The target is a helix-turn-helix domain protein from Methanoplanus, and the binder is a nanobody; both chains are numbered sequentially from the first residue shown.

Target sequence: MDEILIFGTLVKELRNQRDLSQEKLAAKTGLDRTFISLIENGKRNPTLLTLLKISGAFGLAPSELMLEFEKRLVEAEEKTPENTPGGKV
Starting nanobody, the first working design: QVQLVESGGALVQPGGSLRLSCAASGFAVRSGIMRWYRQAPGKEREWVAGMGPSGSLPSYEDSVKGRFTISRDDARNTVYLQMNSLKPEDTAVYYCNVLDYDGYWGQGTQVTVSS

Backbone model:
């Protein structure tokens, strides 16, 4: 399970449903466009401050963004072999 | 082949409501990023609302927040735009779109808000 890629995919989806380019999101967050691209592709672990800037640019409370991320983590966990019987205790 | 067919546009009075439909074929709406746009005469097409595959956290342009709701019926492969508290400024041709087939536009559906 690649949590950083799962988060980046969520950011990309939320950006696209708003019809925002990476450049527009970079401008709204005060971040570099290349950094947005790295986040979306799972190549950079965002800091807490970066998460706050991203949620603000989407007009979301940080809790709303994180709740959706958590749902996706749960979905990914349900599909992995590590959910088989006899797993870690 | 991808096809998007908008319907439900009508003439309504200010304060009225309409529900627009976007019937899709050639792809599953549940798998796409679905968006609504509108275009007033002589103006550029502008984004109105969007919804991703999860169906959670839909997005709205500021002037329609609280009045418009995007929704989806996966069994009918159809996306809706519920429009409440309509204003003359909402008069436009409305189009739906899916990101994966960006650049494909149907005929749209005319909404006219007028006394």
């Amino acid at each position: 399970m690649d949590e950083i890629l799962i988060f980046g995919t969520l950011v990309k989806e939320l950006r696209n449903q708003r019809d925002l380019s990476q450049e527009k999101l970079a401008a709204k967050t005060g971040l570099d466009r290349t950094f947005i691209s790295l986040i979306e592709n799972g190549k950079r672990n965002p800091t807490l401050l970066t998460l706050l800037k991203i949620s603000g640019a989407f007009g979301l409370a940080p809790s709303e963004l994180m709740l959706e991320f958590e749902k996706r983590l749960v979905e990914a966990e349900e599909k992995t072999p590590e959910n088989t019987p006899g797993g870690k205790v | 082949q991808v096809q998007l067919v908008e319907s439900g546009g009508a003439l309504v009075q200010p304060g009225g409501s309409l529900r627009l439909s976007c019937a899709a074929s050639g792809f599953a709406v549940r798998s796409g990023i679905m968006r609504w746009y509108r275009q007033a005469p002589g103006k550029e097409r502008e984004w109105v609302a969007g919804m991703g595959p999860s169906g959670s956290l839909p997005s709205y342009e500021d002037s329609v927040k609280g009045r418009f709701t995007i929704s989806r019926d996966d069994a009918r492969n159809t996306v809706y735009l519920q429009m409440n508290s309509l204003k003359p400024e909402d008069t436009a041709v409305y189009y739906c779109n899916v990101l994966d087939y960006d650049g494909y536009w149907g005929q749209g559906t005319q909404v006219t808000v007028s006394s």

Every structure and every change in binding described here is computed by a model that judges predicted interfaces; nothing is measured in a laboratory.

Begin in CDR2 of the nanobody, where two glycines sit close together. The edits are G50->S and G52->A, each adding a small side chain. Does the loop tolerate them?

Prediction: a large loss, so the working design stays as it is. Before the edits, the backbone of binder G52 hydrogen-bonds to the target's Q17, and G50 comes only lightly near that same residue. With both edits in place, the model finds no placement it trusts. Perhaps even small side chains crowd the loop here, but the pair cannot say which one matters.

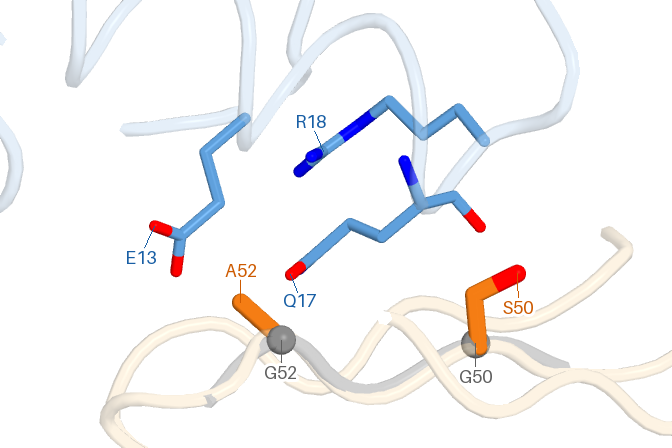
Binder edits G50->S and G52->A, laid onto the earlier pose near target residues E13, Q17 and R18, with old side chains gray, new ones orange and the target blue. Only one of the repeated predictions is pictured each time, with dashes for its possible hydrogen bonds; a bond that most other predictions lack is treated as absent in the text.

The same loop carries P53 and S54. The next round makes P53->R, which brings a positive charge, and S54->Y, which brings a large aromatic ring. What happens to binding?

Prediction: binding is reduced, and the working design is kept. Binder P53 rests against the target's E13; R53 still does, and adds a salt bridge to it. S54 lightly touches E13, E68 and R72, while Y54 only grazes E75. The backbone of G50 gains a hydrogen bond to Q17, but I33 in CDR1 loses its contact with N16. The new salt bridge evidently does not make up for the rest, and the contacts do not show clearly why.

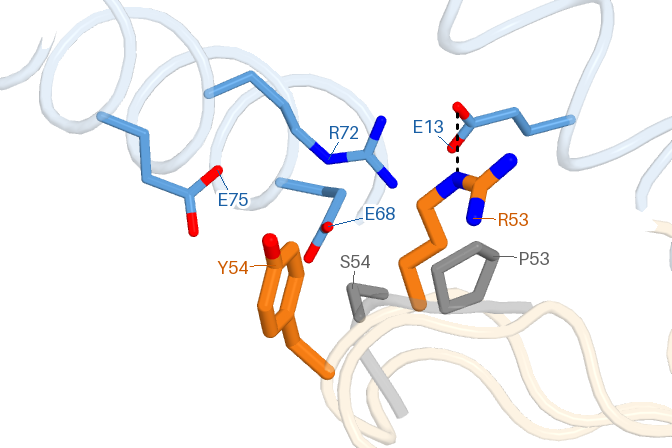
Binder edits P53->R and S54->Y near target residues E13, E68, R72 and E75.

Now pair a CDR1 position with a CDR2 one: R35->Y and S54->K. One edit removes a positive charge, the other adds one. Do they balance out?

Prediction: they do not; the predicted loss is large and neither edit is carried forward. Binder R35 forms a salt bridge with the target's D19, hydrogen-bonds to the backbone of N16 and lies against Q17. The model has no trusted pose for the variant. A likely reason is that tyrosine has no positive charge to offer D19, although K54 arrives at the same time and may share the blame.

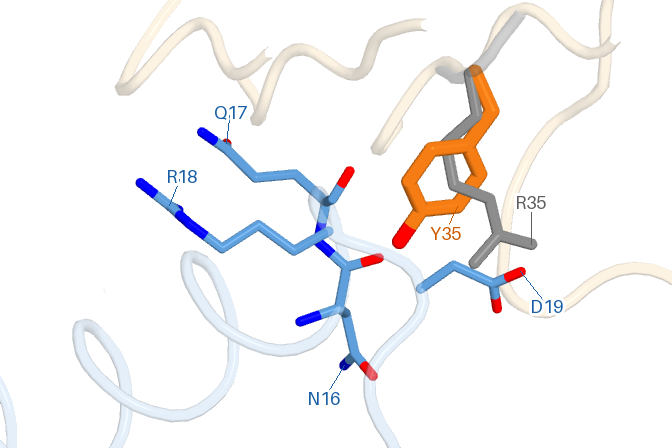
Binder edit R35->Y, laid onto the earlier pose near target residues N16, Q17, R18 and D19.

Consider two conservative edits: S56->T in CDR2, which keeps a hydroxyl, and L99->F in CDR3, which swaps one hydrophobic side chain for another. Is there any difference?

Prediction: binding is essentially unchanged, and the working design stays. T56 keeps the hydrogen bond that S56 makes to the target's E68, and F99 keeps the contact that L99 makes with N16. Similar chemistry probably gives similar results here.

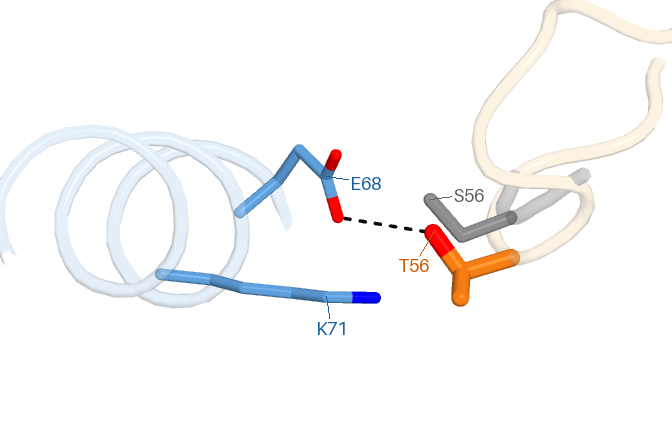
Binder edit S56->T near target residues E68 and K71.

Back in CDR2, the round tries S54->A, which drops a hydroxyl, and S59->H, which puts in a bulkier ring. Can the loop take both?

Prediction: a large loss, and both edits are dropped. Binder S59 hydrogen-bonds to the target's Q17 and R18 and lies against R18, while S54 has only light contacts. For the variant, no reliable placement emerges. Histidine's extra size may be hard to fit at 59, but the edits are not tested apart.

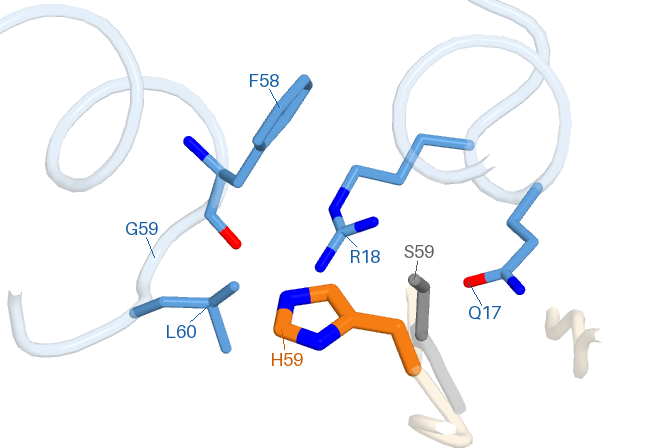
Binder edit S59->H near target residues Q17, R18, F58, G59 and L60.

Position 52 returns with a much larger change: G52->L, together with S56->A. A hydrophobic side chain arrives and a hydroxyl leaves. Which way does this go?

Prediction: binding is improved, and this variant becomes the working design. L52 now lies against the target's E13, L14 and Q17, where G52 offered only a backbone hydrogen bond to Q17. G50's backbone takes up a hydrogen bond to Q17, and S59 also touches that residue. A56 loses the hydrogen bond to E68 and keeps only light contact. The added hydrophobic surface plausibly outweighs that loss, though the two edits come as a pair.

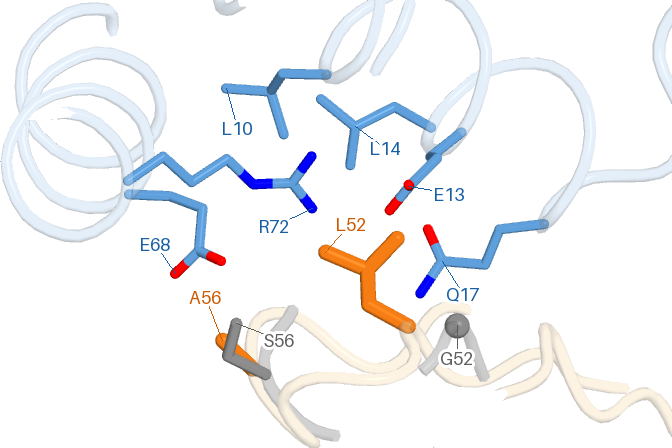
Binder edits G52->L and S56->A near target residues L10, E13, L14, Q17, E68 and R72.

In this new working design, S54 hydrogen-bonds to the target's E68. The round makes S54->K and A56->T. Would a positive charge and a restored hydroxyl help?

Prediction: a large loss, so the working design is unchanged. K54 reaches the target's E75 and forms a salt bridge with it, and T56 recovers a hydrogen bond to E68, yet the hydrogen bond from S54 is gone. On paper the new contacts look favorable, so they do not explain the result.

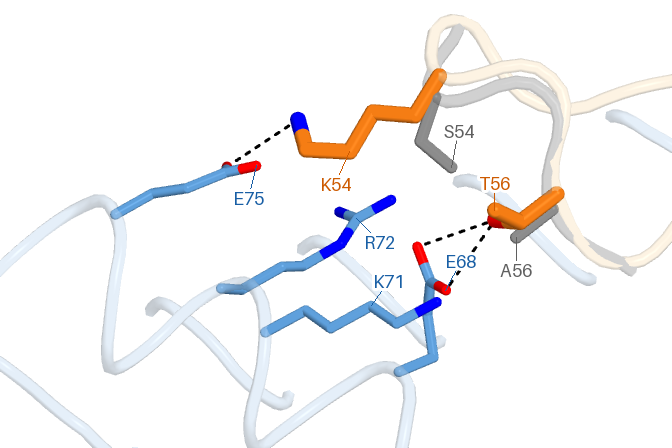
Binder edits S54->K and A56->T near target residues E68, K71, R72 and E75.

Turn to I33->T in CDR1 and M51->L in CDR2. The first makes a hydrophobic side chain smaller and more polar; the second stays hydrophobic. What follows?

Prediction: binding is reduced, and the edits are not kept. Binder I33 lies against the target's E13, N16 and Q17, but T33 keeps only Q17. Position 51 touches Q17 lightly both before and after, while S59 loses its contact with Q17. The shrunken hydrophobic surface at 33 is the likelier cause.

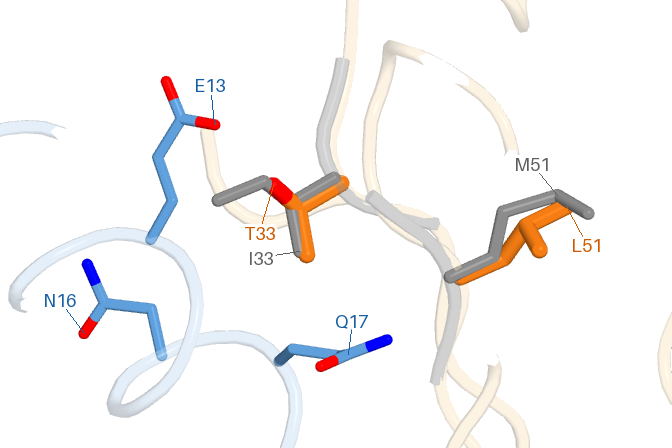
Binder edits I33->T and M51->L near target residues E13, N16 and Q17.

What if R35->A removes a long charged side chain from CDR1 while S54->D adds a negative charge in CDR2?

Prediction: a large loss, and the working design holds. A35 gives up the salt bridge to the target's D19 and the hydrogen bond to N16's backbone, leaving a faint contact with Q17. D54 replaces a hydrogen bond to E68 with a like charge near E75. Several backbone and side-chain hydrogen bonds to Q17 appear, but Y37 no longer contacts D19. Both edits make the charge match worse, which probably contributes; their shares cannot be separated.

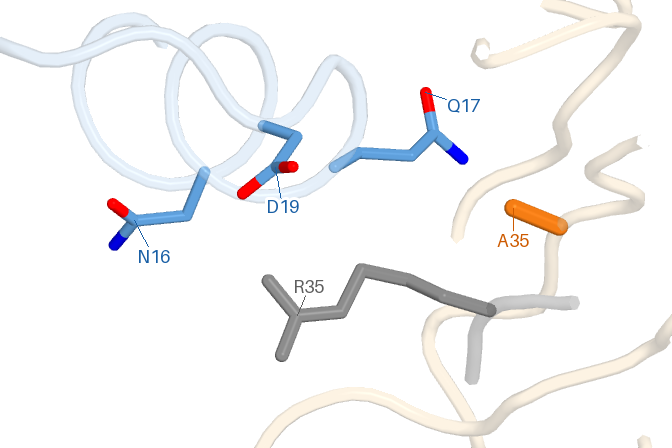
Binder edit R35->A near target residues N16, Q17 and D19.

The next pair is M34->N in CDR1 and A56->S in CDR2, the latter bringing back the original serine alongside L52. Does it matter?

Prediction: there is a gain, and the variant becomes the working design. S56 hydrogen-bonds to the target's E68, where A56 had only light contact, and L52 now touches E68 too. S59 loses its contact with Q17. Position 34 has no steady target contact before or after, so the recovered polar contact at 56 is the more visible explanation, though not an isolated one.

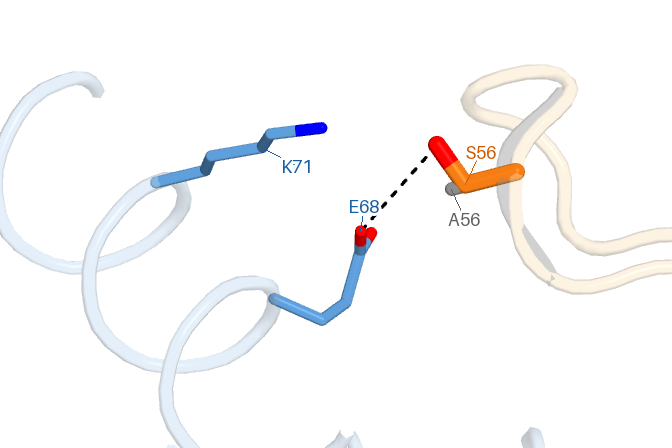
Binder edit A56->S near target residues E68 and K71.

Try two charged residues, R30->S in CDR1 and D100->S in CDR3. Both become small and neutral. Does the interface notice?

Prediction: binding stays about the same, and the working design is retained. Neither position has a steady target contact with the old or new residue, which fits the flat result.

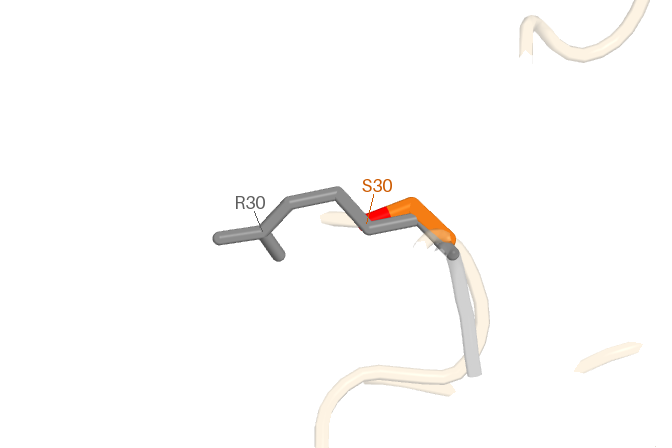
Binder edit R30->S, with no target residue close enough to be drawn.

Now P53->L and L57->A, both in CDR2. One side chain becomes a flexible hydrophobic one, and the other is cut back. How does the loop respond?

Prediction: the loss is large, and neither edit is adopted. Binder L57 lies against the target's L60 and E68, and its backbone hydrogen-bonds to Q17; P53 rests on E13. The variant has no dependable pose. Alanine offers far less hydrophobic surface than leucine, a plausible contributor, but P53->L may matter as well.

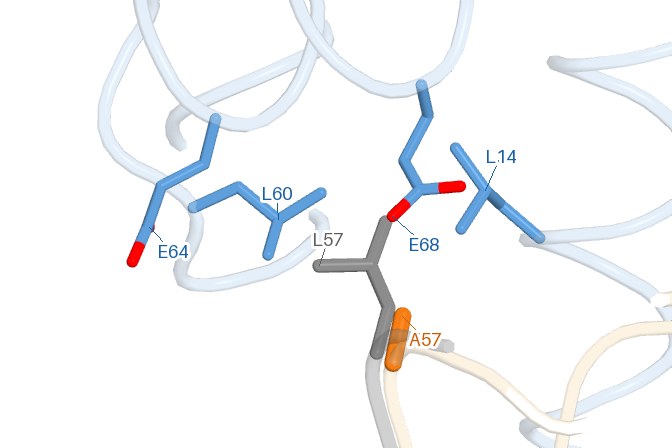
Binder edit L57->A near target residues L14, L60, E64 and E68.

Position 59 comes up again with S59->D, paired with Y101->S in CDR3. What does a negative charge do here?

Prediction: binding is improved, and the working design now carries both edits. S59 lies against the target's R18; D59 does too, and adds a salt bridge. Position 101 has no steady target contact either way. Opposite charges meeting at R18 are the likely source of the gain.

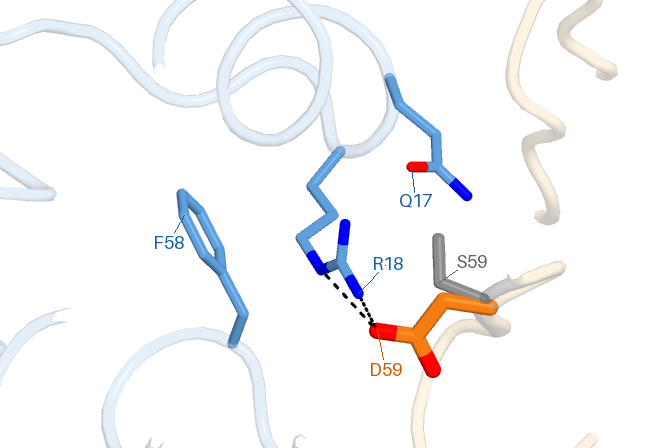
Binder edit S59->D near target residues Q17, R18 and F58.

Suppose L52->Y brings an aromatic ring while D59->K reverses a charge. Does the loop adapt?

Prediction: a large loss, leaving the working design in place. L52 contacts the target's E13, L14, Q17 and E68, and D59 pairs with R18. The model cannot place the variant with any assurance. Lysine would set a like charge against R18, a probable problem, but tyrosine at 52 is not cleared.

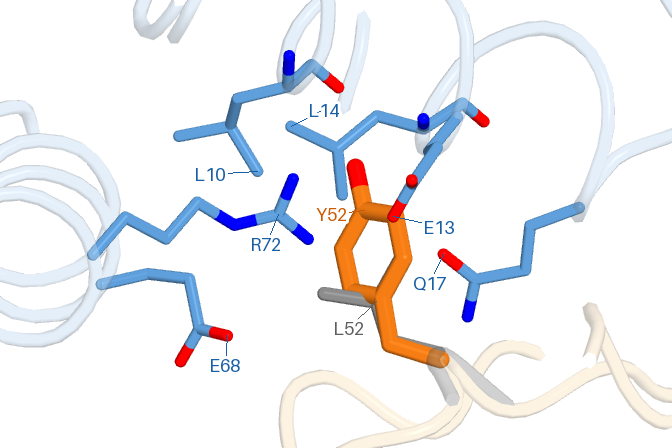
Binder edit L52->Y, laid onto the earlier pose near target residues L10, E13, L14, Q17, E68 and R72.

What about reversing the character of both positions, with L52->S polar and D59->I hydrophobic?

Prediction: binding is much reduced, and the working design stands. Again there is no pose to rely on. Serine lacks leucine's hydrophobic bulk and isoleucine cannot pair with R18, so either edit could plausibly hurt.

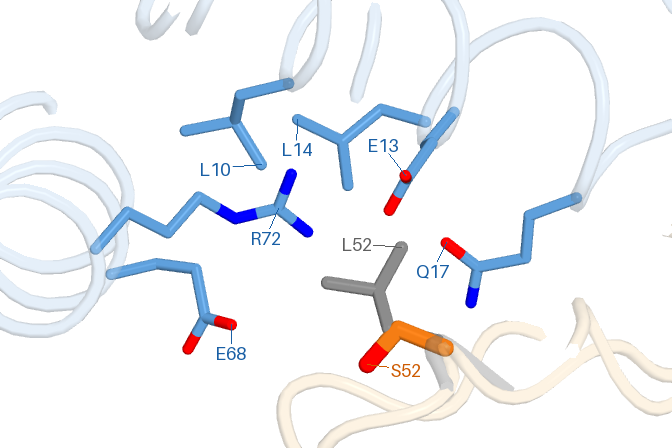
Binder edit L52->S, laid onto the earlier pose near target residues L10, E13, L14, Q17, E68 and R72.

Finally, D59->S takes away a charge in CDR2 while L99->D adds one in CDR3. Is this a simple trade?

Prediction: it is not; the loss is large and the edits are set aside. S59 still lies against the target's R18 but without the salt bridge, and D99 loses the contact that L99 makes with N16. An earlier working design had S59 and fell only moderately short of this one, which hints that D99 adds to the damage.

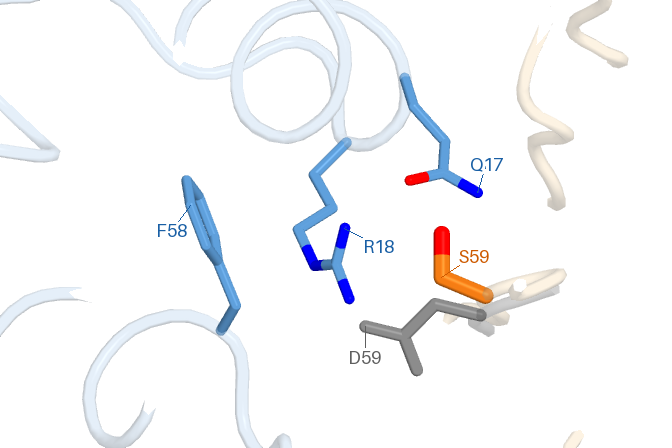
Binder edit D59->S near target residues Q17, R18 and F58.

The overall best is therefore the design carrying G52->L, M34->N, S59->D and Y101->S, with S56 as at the start. Its predicted gain over the starting design is large, and the model is confident in its interface.

Final design: QVQLVESGGALVQPGGSLRLSCAASGFAVRSGINRWYRQAPGKEREWVAGMLPSGSLPDYEDSVKGRFTISRDDARNTVYLQMNSLKPEDTAVYYCNVLDSDGYWGQGTQVTVSS

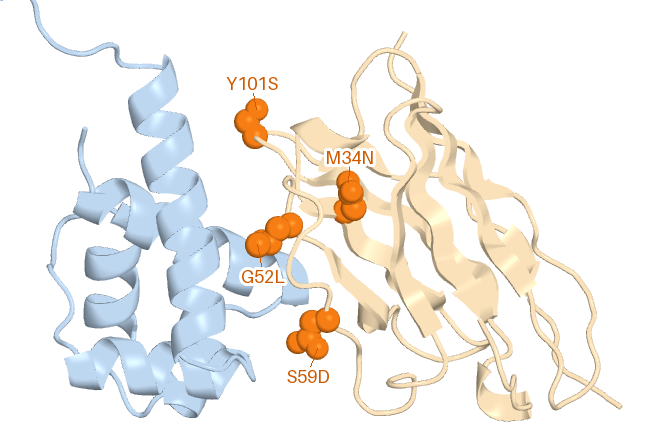
The whole final complex, with the target pale blue, the binder pale orange and the side chains that differ from the start shown as orange spheres.

So what does this target want from a binder? The predictions favor a hydrophobic CDR2 contact at 52, where leucine meets E13, L14, Q17 and E68; alanine, serine and tyrosine all accompany losses, though always beside another edit. They favor an acid at 59 to pair with the target's R18. Serine is workable there, while histidine, lysine and isoleucine appear only in losing pairs.

In CDR1, the predictions favor arginine at 35, facing D19, and isoleucine at 33. Leucine at 57 and proline at 53 also look worth keeping, with less certainty because their replacements are tested together or beside other edits. At 56, a small hydroxyl side chain suits E68. At 54, serine is the safest choice: tyrosine, lysine, alanine and aspartate all sit in losing pairs. At 99, leucine or phenylalanine serves, and a negative charge is best avoided. Framework residues Y37 and W47 hold contacts around Q17, R18 and D19 but are never varied, so their importance remains untested.

The broad lesson is to match charge at D19 and R18, keep hydrophobic surface at 33, 52 and 57, and not assume that a new salt bridge will pay for what it displaces.